# Mutating a minibinder against a solute-binding protein

The target was extracellular solute-binding protein family 3 protein 3, from the Rhizobium/Agrobacterium group.

Target sequence: MTDIDIAKVRRAIAPSGTLRTTINVGNPILASRKDVPGGVAGVSVDLARTLAERLDGALELVVLESAGEAVTAVEEGRADIGFFARDPTRAQLIAFTAPYVLIEGCYLVRDGSPVSEMKDIDVAGRRVVVGKGSAYDLYLTRELRHATIERAATSPTVIQHFLETSADIAAGVRQQLQQDADRFGGLRLLAGRFMVIEQAMGVARTHGPVAESYLTAFVESAKAEGLVTDFLKANGVDAVSVAPLTVDVISS

Starting binder: DDRDDRYDDYDRDDDRDGRDSRERRLEKRERDALDLIMPPPMKDGGPEDKQIVLEIVIELLKELRKHA

A model of the two together, with the target as the first chain:
């Protein structure tokens, strides 16, 4: 039993009497429609249920098809909280927690490659393979100045394109590339990452500082307790990593 | 240190002293948790809000200590 006056916290974060949580099924990594009680499953759903249980409150899932709909629902007061890619431009109306998971973009090369660090990537003559239409395609199209981008049909087929051609670099999700390196041999990931998507929870700022503080602490507790790890495992999610505790990131 | 209040602000004296690295890491984590949980909007809250937020910080610190 905690020493927190949970009834007061519940009234702050769920003023309607029920915690209303957006669930974005347009991002199937974190939530998707399933034939289960509630009609959806995923890490987002598990976090929402855990939060409602800790608040000793009822939960309503507001199932939506896109991130934009989720933002609008929270801003307009049709939901109390949601799950978002952390974004400073949304911070005026929604208070974001620190991230609970990270999706990291990394590079893979052949063992004998002269490419050894990030600065070796964007060099004239280098050929970088990405999945067509992926977040990595969009990012690298915007950011690379000298290297050439080649597009495999889908993200899962990047490694096949890479192995079948003389392409220098494969780009994609850290965990997928590591699996490819383990599977095929003779390959290695470059240290570091070229992009990261930070997934966080958020609450409408109109709910006030008690709600904001509780949700922030909830996410840190869920990470520290290993719940985020457990939820990723339970849902078979292997394309993301648990975000570090915020106190460990800002310590110097 | 004879004071009960051993977690007050000691940055002025930074004693490099004999505290083990775990204790210094916990003190740092306590300050960081306070800053994380009590952002500027808390300045506008009333006494009840401040008390509840303090309770939230205390519970977070208990959880962080289990995993230090």
């Amino acid at each position: 039993m905690t020493d927190i006056d949970i009834a007061k916290v519940r009234r702050a974060i769920a003023p309607s009497g029920t915690l209303r949580t957006t669930i974005n099924v347009g991002n199937p990594i974190l939530a998707s429609r399933k034939d289960v009680p509630g009609g959806v499953a995923g890490v987002s759903v598990d976090l929402a249920r855990t939060l409602a249980e800790r608040l000793d409150g009822a939960l309503e899932l507001v199932v939506l098809e896109s991130a934009g709909e989720a933002v609008t629902a929270v801003e307009e007061g049709r939901a109390d909280i949601g799950f978002f890619a952390r974004d400073p431009t949304r911070a005026q109306l929604i208070a974001f927690t620190a991230p609970y998971v990270l999706i990291e973009g990394c590079y893979l090369v052949r063992d004998g490659s002269p490419v050894s660090e990030m600065k070796d990537i964007d060099v004239a003559g280098r050929r970088v393979v990405v999945g067509k239409g992926s977040a990595y395609d969009l990012y690298l199209t915007r950011e690379l100045r000298h290297a050439t981008i080649e597009r495999a049909a889908t993200s899962p087929t990047v490694i096949q394109h890479f192995l079948e051609t003389s392409a220098d670099i494969a780009a994609g999700v850290r965990q997928q590339l590591q699996q490819d390196a383990d599977r095929f041999g003779g390959l290695r990931l470059l240290a570091g990452r070229f992009m990261v998507i930070e997934q966080a929870m958020g609450v409408a700022r109109t709910h006030g500082p008690v709600a904001e503080s509780y949700l922030t602490a909830f996410v840190e507790s869920a990470k520290a307790e290993g719940l985020v790890t457990d939820f990723l495992k339970a849902n078979g999610v292997d394309a993301v990593s648990v975000a570090p505790l915020t106190v460990d990131v800002i310590s110097s | 240190d004879d004071r009960d209040d051993r977690y007050d602000d000691y940055d002025r004296d930074d004693d490099r002293d004999g505290r083990d690295s775990r204790e210094r890491r916990l003190e740092k984590r306590e300050r960081d948790a306070l800053d994380l949980i009590m952002p500027p909007p808390m300045k506008d809250g009333g006494p009840e809000d401040k008390q509840i937020v303090l309770e939230i910080v205390i519970e977070l610190l208990k959880e962080l200590r289990k995993h230090a």

All structures and changes in binding were computed, not measured.

## 1. M42R+E48Q+D49R+I56K

Binder Met42 grazed target Pro209, Glu48 formed a salt bridge with Lys8, Asp49 touched Val210, and Ile56 sat against Ile4, Ser213 and Tyr214. The variant's predicted grip loosened sharply, so the starting design remained the current lead. No reliable pose emerged. Placing lysine in a largely nonpolar site was a plausible cause, though the mutations were not separated.

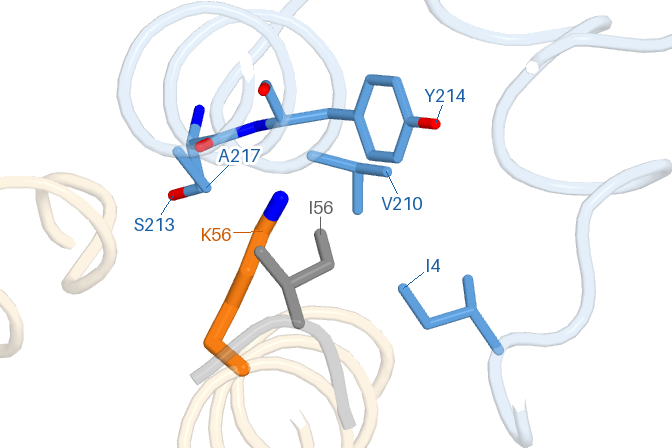
I56K overlaid on the earlier pose, with the old side chain gray, the new one orange, and target residues including Ile4, Ser213 and Tyr214 blue. Here and below, any dashes link polar atoms that lie close in one sampled model; some don't hold up in repeat predictions, and the text doesn't count them.

## 2. A33G+V53L

Ala33, in binder helix 1, brushed target Val247, while Val53, in helix 2, rested on Val210 and Ser213. In silico, the pair lowered affinity greatly. The binder could not be placed with confidence. Glycine may have destabilized the helix, or leucine may have fitted poorly where a beta-branched residue had been.

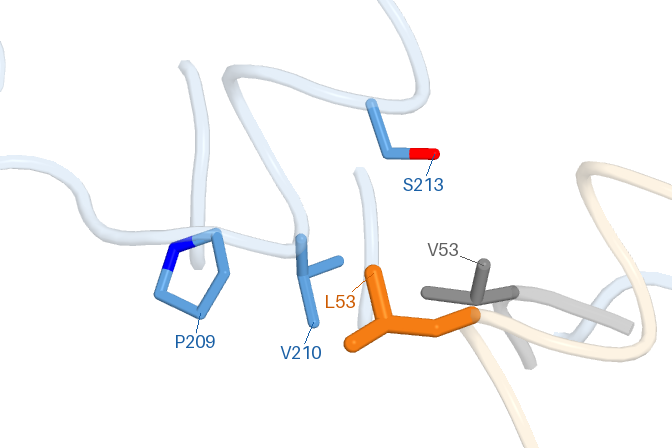
V53L beside target Pro209, Val210 and Ser213.

## 3. E48D

Glu48, in binder helix 2, paired with target Lys8. With this acid shortened, predicted affinity held roughly steady, and the mutation was not kept. Asp48 preserved the salt bridge, suggesting that either length could reach the lysine.

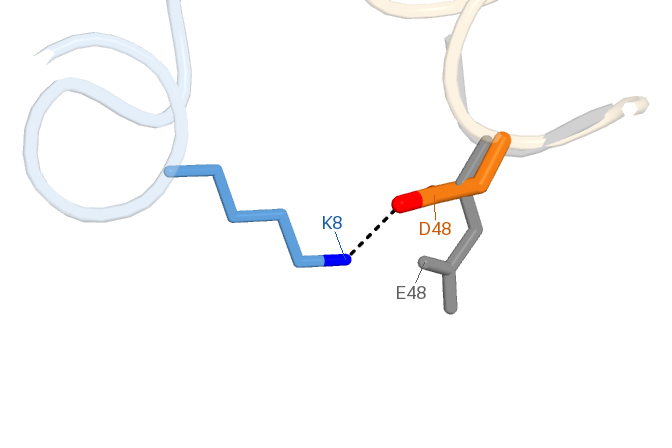
E48D beside target Lys8.

## 4. D32N+I37V

In binder helix 1, Asp32 lay against target Val247 and Ile250. Ile37 touched target Ser213, Thr216 and Ala217, and its backbone hydrogen-bonded to Ser213. The prediction was favorable, and this design became the current lead.

Asn32 added hydrogen bonds to the target backbone at Val247 and Ile250, while Val37 gave up only Thr216. Unlike a carboxylate, an amide can donate hydrogen bonds to backbone carbonyls. That could explain the gain, although neither mutation was tested alone.

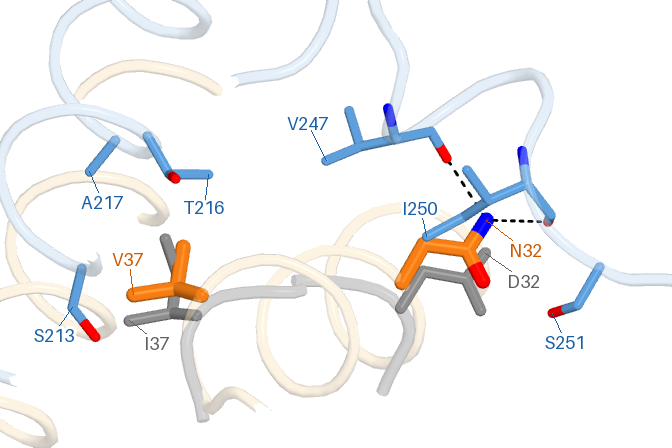
D32N+I37V with target Ser213, Ala217, Val247 and Ile250.

## 5. P41N+E48D+E55Q+H67N

Binder loop residue Pro41 had no steady partner. Glu48 paired with target Lys8, Glu55 touched Ile4, and His67 met Ala224 and Glu225, hydrogen-bonding to the Ala224 backbone. Affinity was estimated to be close to that of the current lead, which stayed. Gln55 gained a hydrogen bond to the target backbone at Asp5, while Asn67 lost the one to Ala224, so the effects may have cancelled.

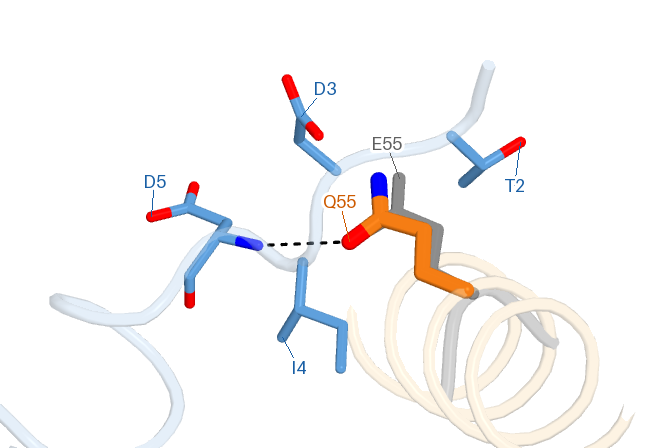
E55Q near target Ile4 and Asp5.

## 6. V37H+E48W+I52Q+V53I

Binder Val37 contacted target Ser213 and Ala217, Glu48 and Ile52 met Lys8, and Val53 touched Val210 and Ser213. The modelled grip loosened drastically. With no trustworthy pose, the cause remained unclear. Bulky rings at 37 and 48, or a polar group at 52, could have disrupted packing.

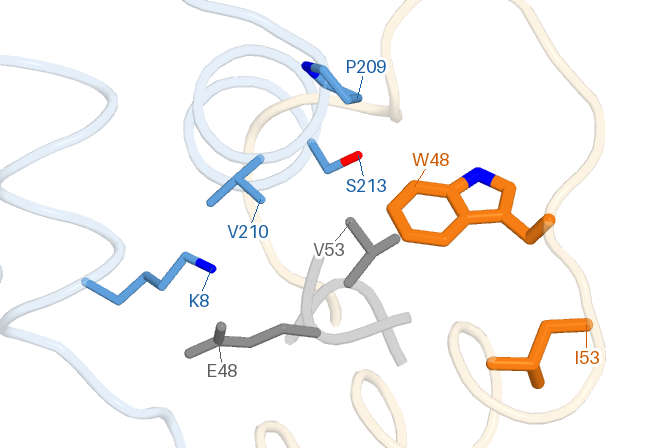
V53I and E48W overlaid on the earlier pose, near target Lys8, Pro209, Val210 and Ser213.

## 7. R29T+K43A

Arg29, in binder helix 1, lay along target Val247 and formed a salt bridge with Asp248. Lys43, in the binder loop, made no lasting contact. In silico, these mutations lowered affinity. Thr29 reached only Val247, and binder Asn32 lost its hydrogen bond to Ile250. Weaker anchoring here was a possible cause, though K43A could also have contributed.

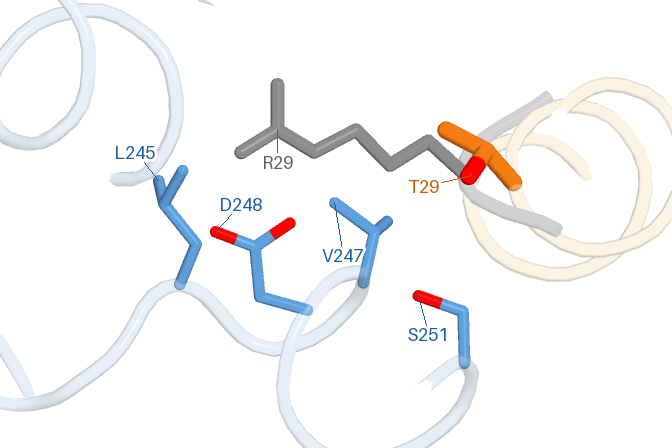
R29T near target Val247 and Asp248.

## 8. L36Q

Leu36, in binder helix 1, nestled among target Thr216, Glu220, Thr246 and Ile250. With glutamine in its place, predicted affinity fell. Gln36 retained only Ile250, and the binder also lost Arg29's salt bridge and Asn32's hydrogen bond to target Val247. Leucine's nonpolar bulk probably seated the helix so that its neighbors could bond.

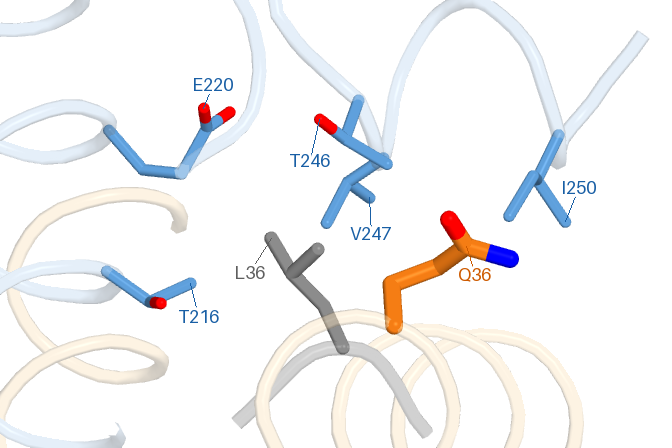
L36Q among target Thr216, Glu220, Thr246 and Ile250.

## 9. R29Y

This mutation alone replaced binder Arg29, the partner of target Val247 and Asp248. The computed effect was unfavorable. Tyr29 still touched Val247 but lost Asp248, suggesting that a neutral ring was a poor substitute for the flexible, charged side chain.

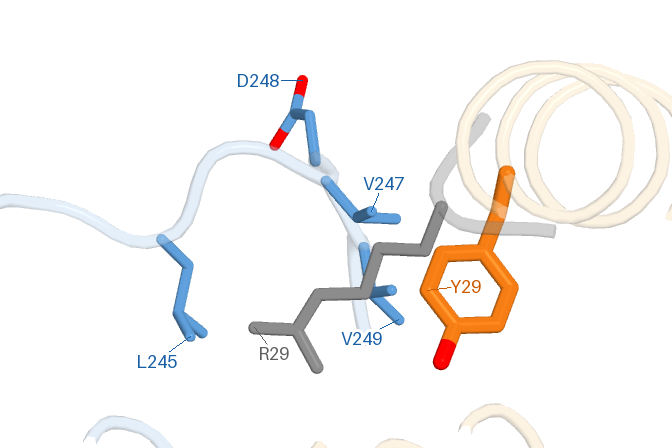
R29Y near target Val247 and Asp248.

## 10. L36K

Lysine replaced binder Leu36, which had contacted target Thr216, Glu220, Thr246 and Ile250. Affinity was estimated to be lower than that of the current lead. The binder shifted, and Lys36 touched only Ile250, forming no salt bridge with Glu220. The same neighboring bonds disappeared as with glutamine, supporting the inference that this site preferred a nonpolar residue.

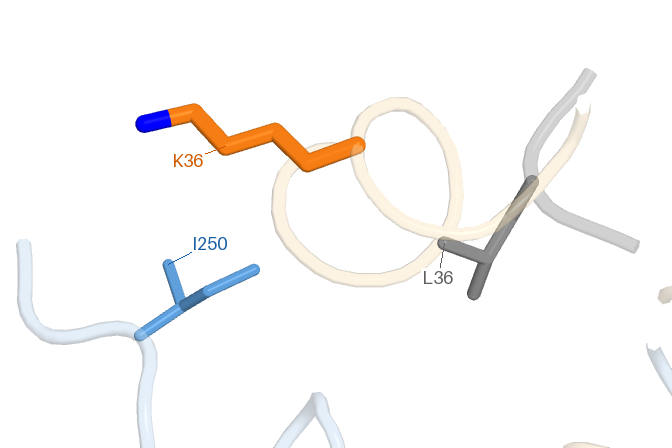
L36K beside target Ile250, with the old binder overlaid on the new pose.

## 11. D49W+H67F

In binder helix 2, Asp49 touched target Val210, while His67 met Glu225 and hydrogen-bonded to the Ala224 backbone. The predicted grip loosened. Trp49 contacted target Pro209 instead, and Phe67 kept the packing but could not form the hydrogen bond. Binder Asn32 also parted from target Ile250. The added aromatic surface apparently did not make up for these losses.

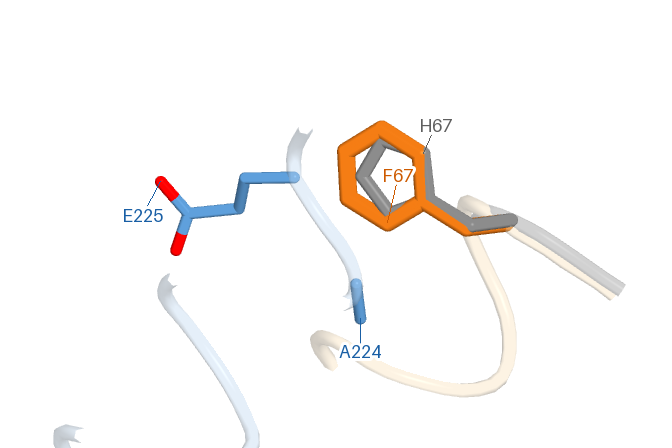
H67F beside target Ala224 and Glu225.

## 12. I56L+E59N

In binder helix 2, Ile56 sat against target Ile4, Ser213 and Tyr214, while Glu59 touched Ile4 near the similarly charged Asp3. In silico, the pair reduced affinity. Leu56 additionally reached target Ala217, but binder Leu60 lost that contact and Val53 lost Val210. Asn59 only grazed target Thr2 and Ile4. Disturbed packing may have outweighed any relief from charge repulsion.

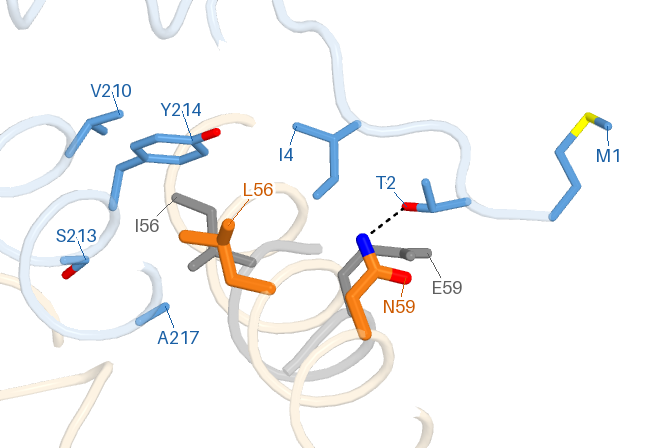
I56L+E59N with target Thr2, Ile4, Ser213, Tyr214 and Ala217.

## 13. R25Y

Arg25, in binder helix 1, had no consistent target contact. With tyrosine there, modelled affinity held about level, and the current lead stayed. Tyr25 leaned on target Asp248 and hydrogen-bonded to it. This peripheral bond may simply have replaced one with water.

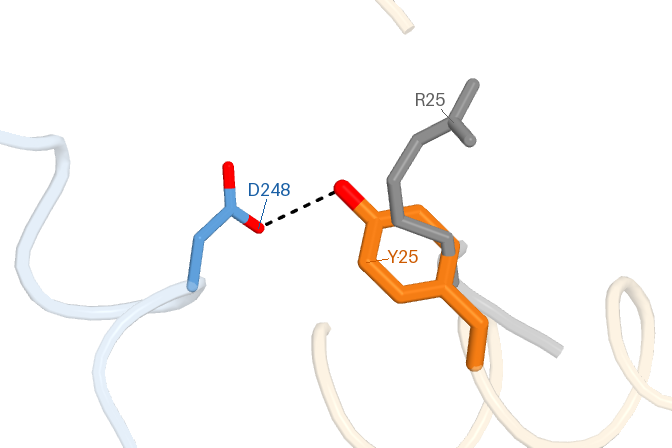
R25Y beside target Asp248.

## 14. R29I+E48K

Binder Arg29 and Glu48 formed salt bridges with target Asp248 and Lys8, respectively. The pair had essentially no predicted effect and was not kept. Ile29 only skimmed target Val247 and Asp248, and Lys48 found no steady partner. The contacts did not explain why this was tolerated when other Arg29 replacements fared worse, but neither bridge appeared indispensable.

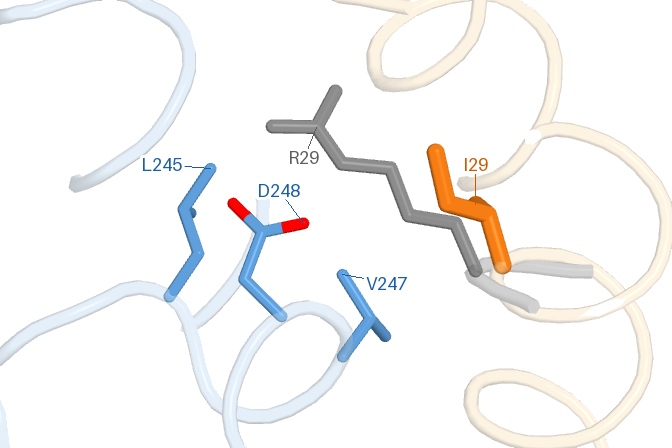
R29I near target Val247 and Asp248.

## 15. D35K

Asp35, in binder helix 1, made no stable contact with the target. The variant's affinity was estimated to be higher than that of the current lead, which it replaced. Lys35 hydrogen-bonded to the backbone of target Ser251. Lysine's length and donor group probably let it reach a carbonyl that aspartate could not use.

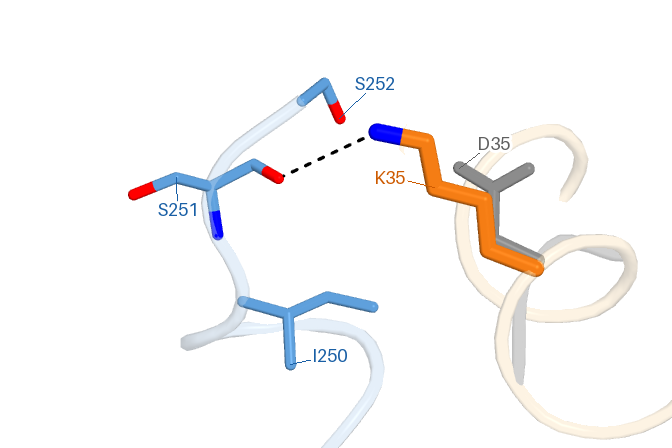
D35K near target Ile250, Ser251 and Ser252.

## 16. L34K+G45L+E48D+V53I

Binder Leu34 had no steady partner, loop residue Gly45 brushed target Pro209, Glu48 paired with Lys8, and Val53 touched Val210 and Ser213. The predicted grip tightened, and all these mutations were kept.

Leu45 and Ile53 both settled against target Pro209, which binder Met42 released. Lys34 stayed off the interface, and Asp48 hardly reached target Lys8. Better nonpolar coverage of the proline was a plausible reason, though no mutation was isolated. V53I had also appeared in design 6, so that loss probably depended on its companions.

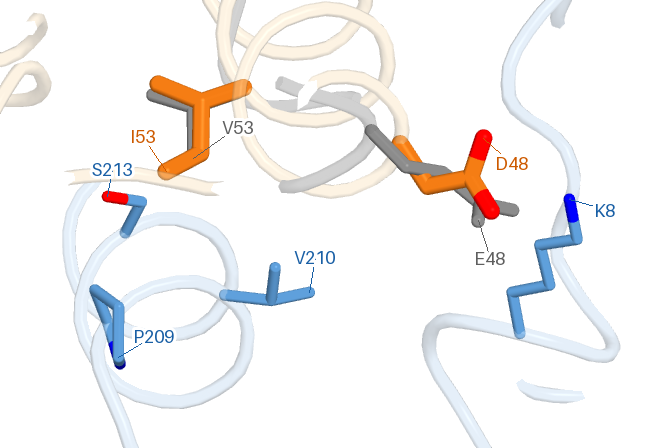
V53I and E48D with target Lys8, Pro209, Val210 and Ser213.

## The resulting binder

The best design was design 16, carrying D32N+L34K+D35K+I37V+G45L+E48D+V53I. It was predicted to bind far better than the start, with a confidently modelled interface.

Final sequence: DDRDDRYDDYDRDDDRDGRDSRERRLEKRERNAKKLVMPPPMKDLGPDDKQIILEIVIELLKELRKHA

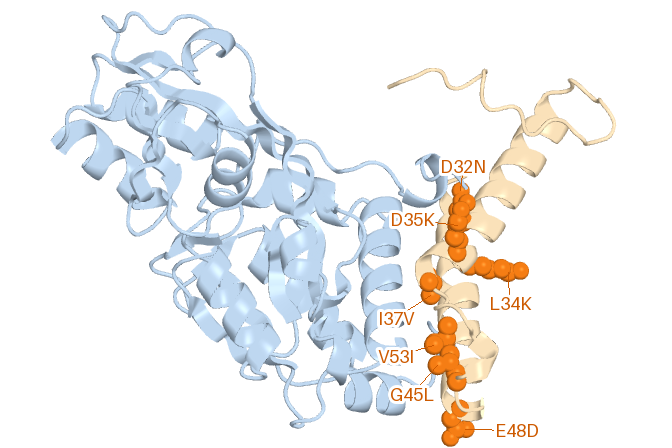
The final complex, with the target pale blue, the binder pale orange and side chains changed from the start as orange spheres.

## What the predictions favored

The predictions favored a nonpolar core. Binder Leu36 sat by target Thr216, Glu220 and Thr246, while Val37, Ile53, Ile56 and Leu60 lined the target helix from Pro209 to Ser221, and Leu45 covered Pro209. Leu36 had the clearest support, whereas Leu60 was never varied.

Around that core, they favored side chains able to hydrogen-bond to the target backbone: binder Asn32 to Val247, Lys35 to Ser251 and His67 to Ala224. Of these, only Lys35 was tested alone. Arginine was a sound but not essential choice at binder position 29, and position 48 tolerated several residues.

The clearest things to avoid were polar or charged residues at binder position 36 and tyrosine at 29. Replacing Ile56, or introducing Gly33, Trp49, Leu53 or Phe67, also accompanied weaker predicted binding, though each was tried only alongside other mutations.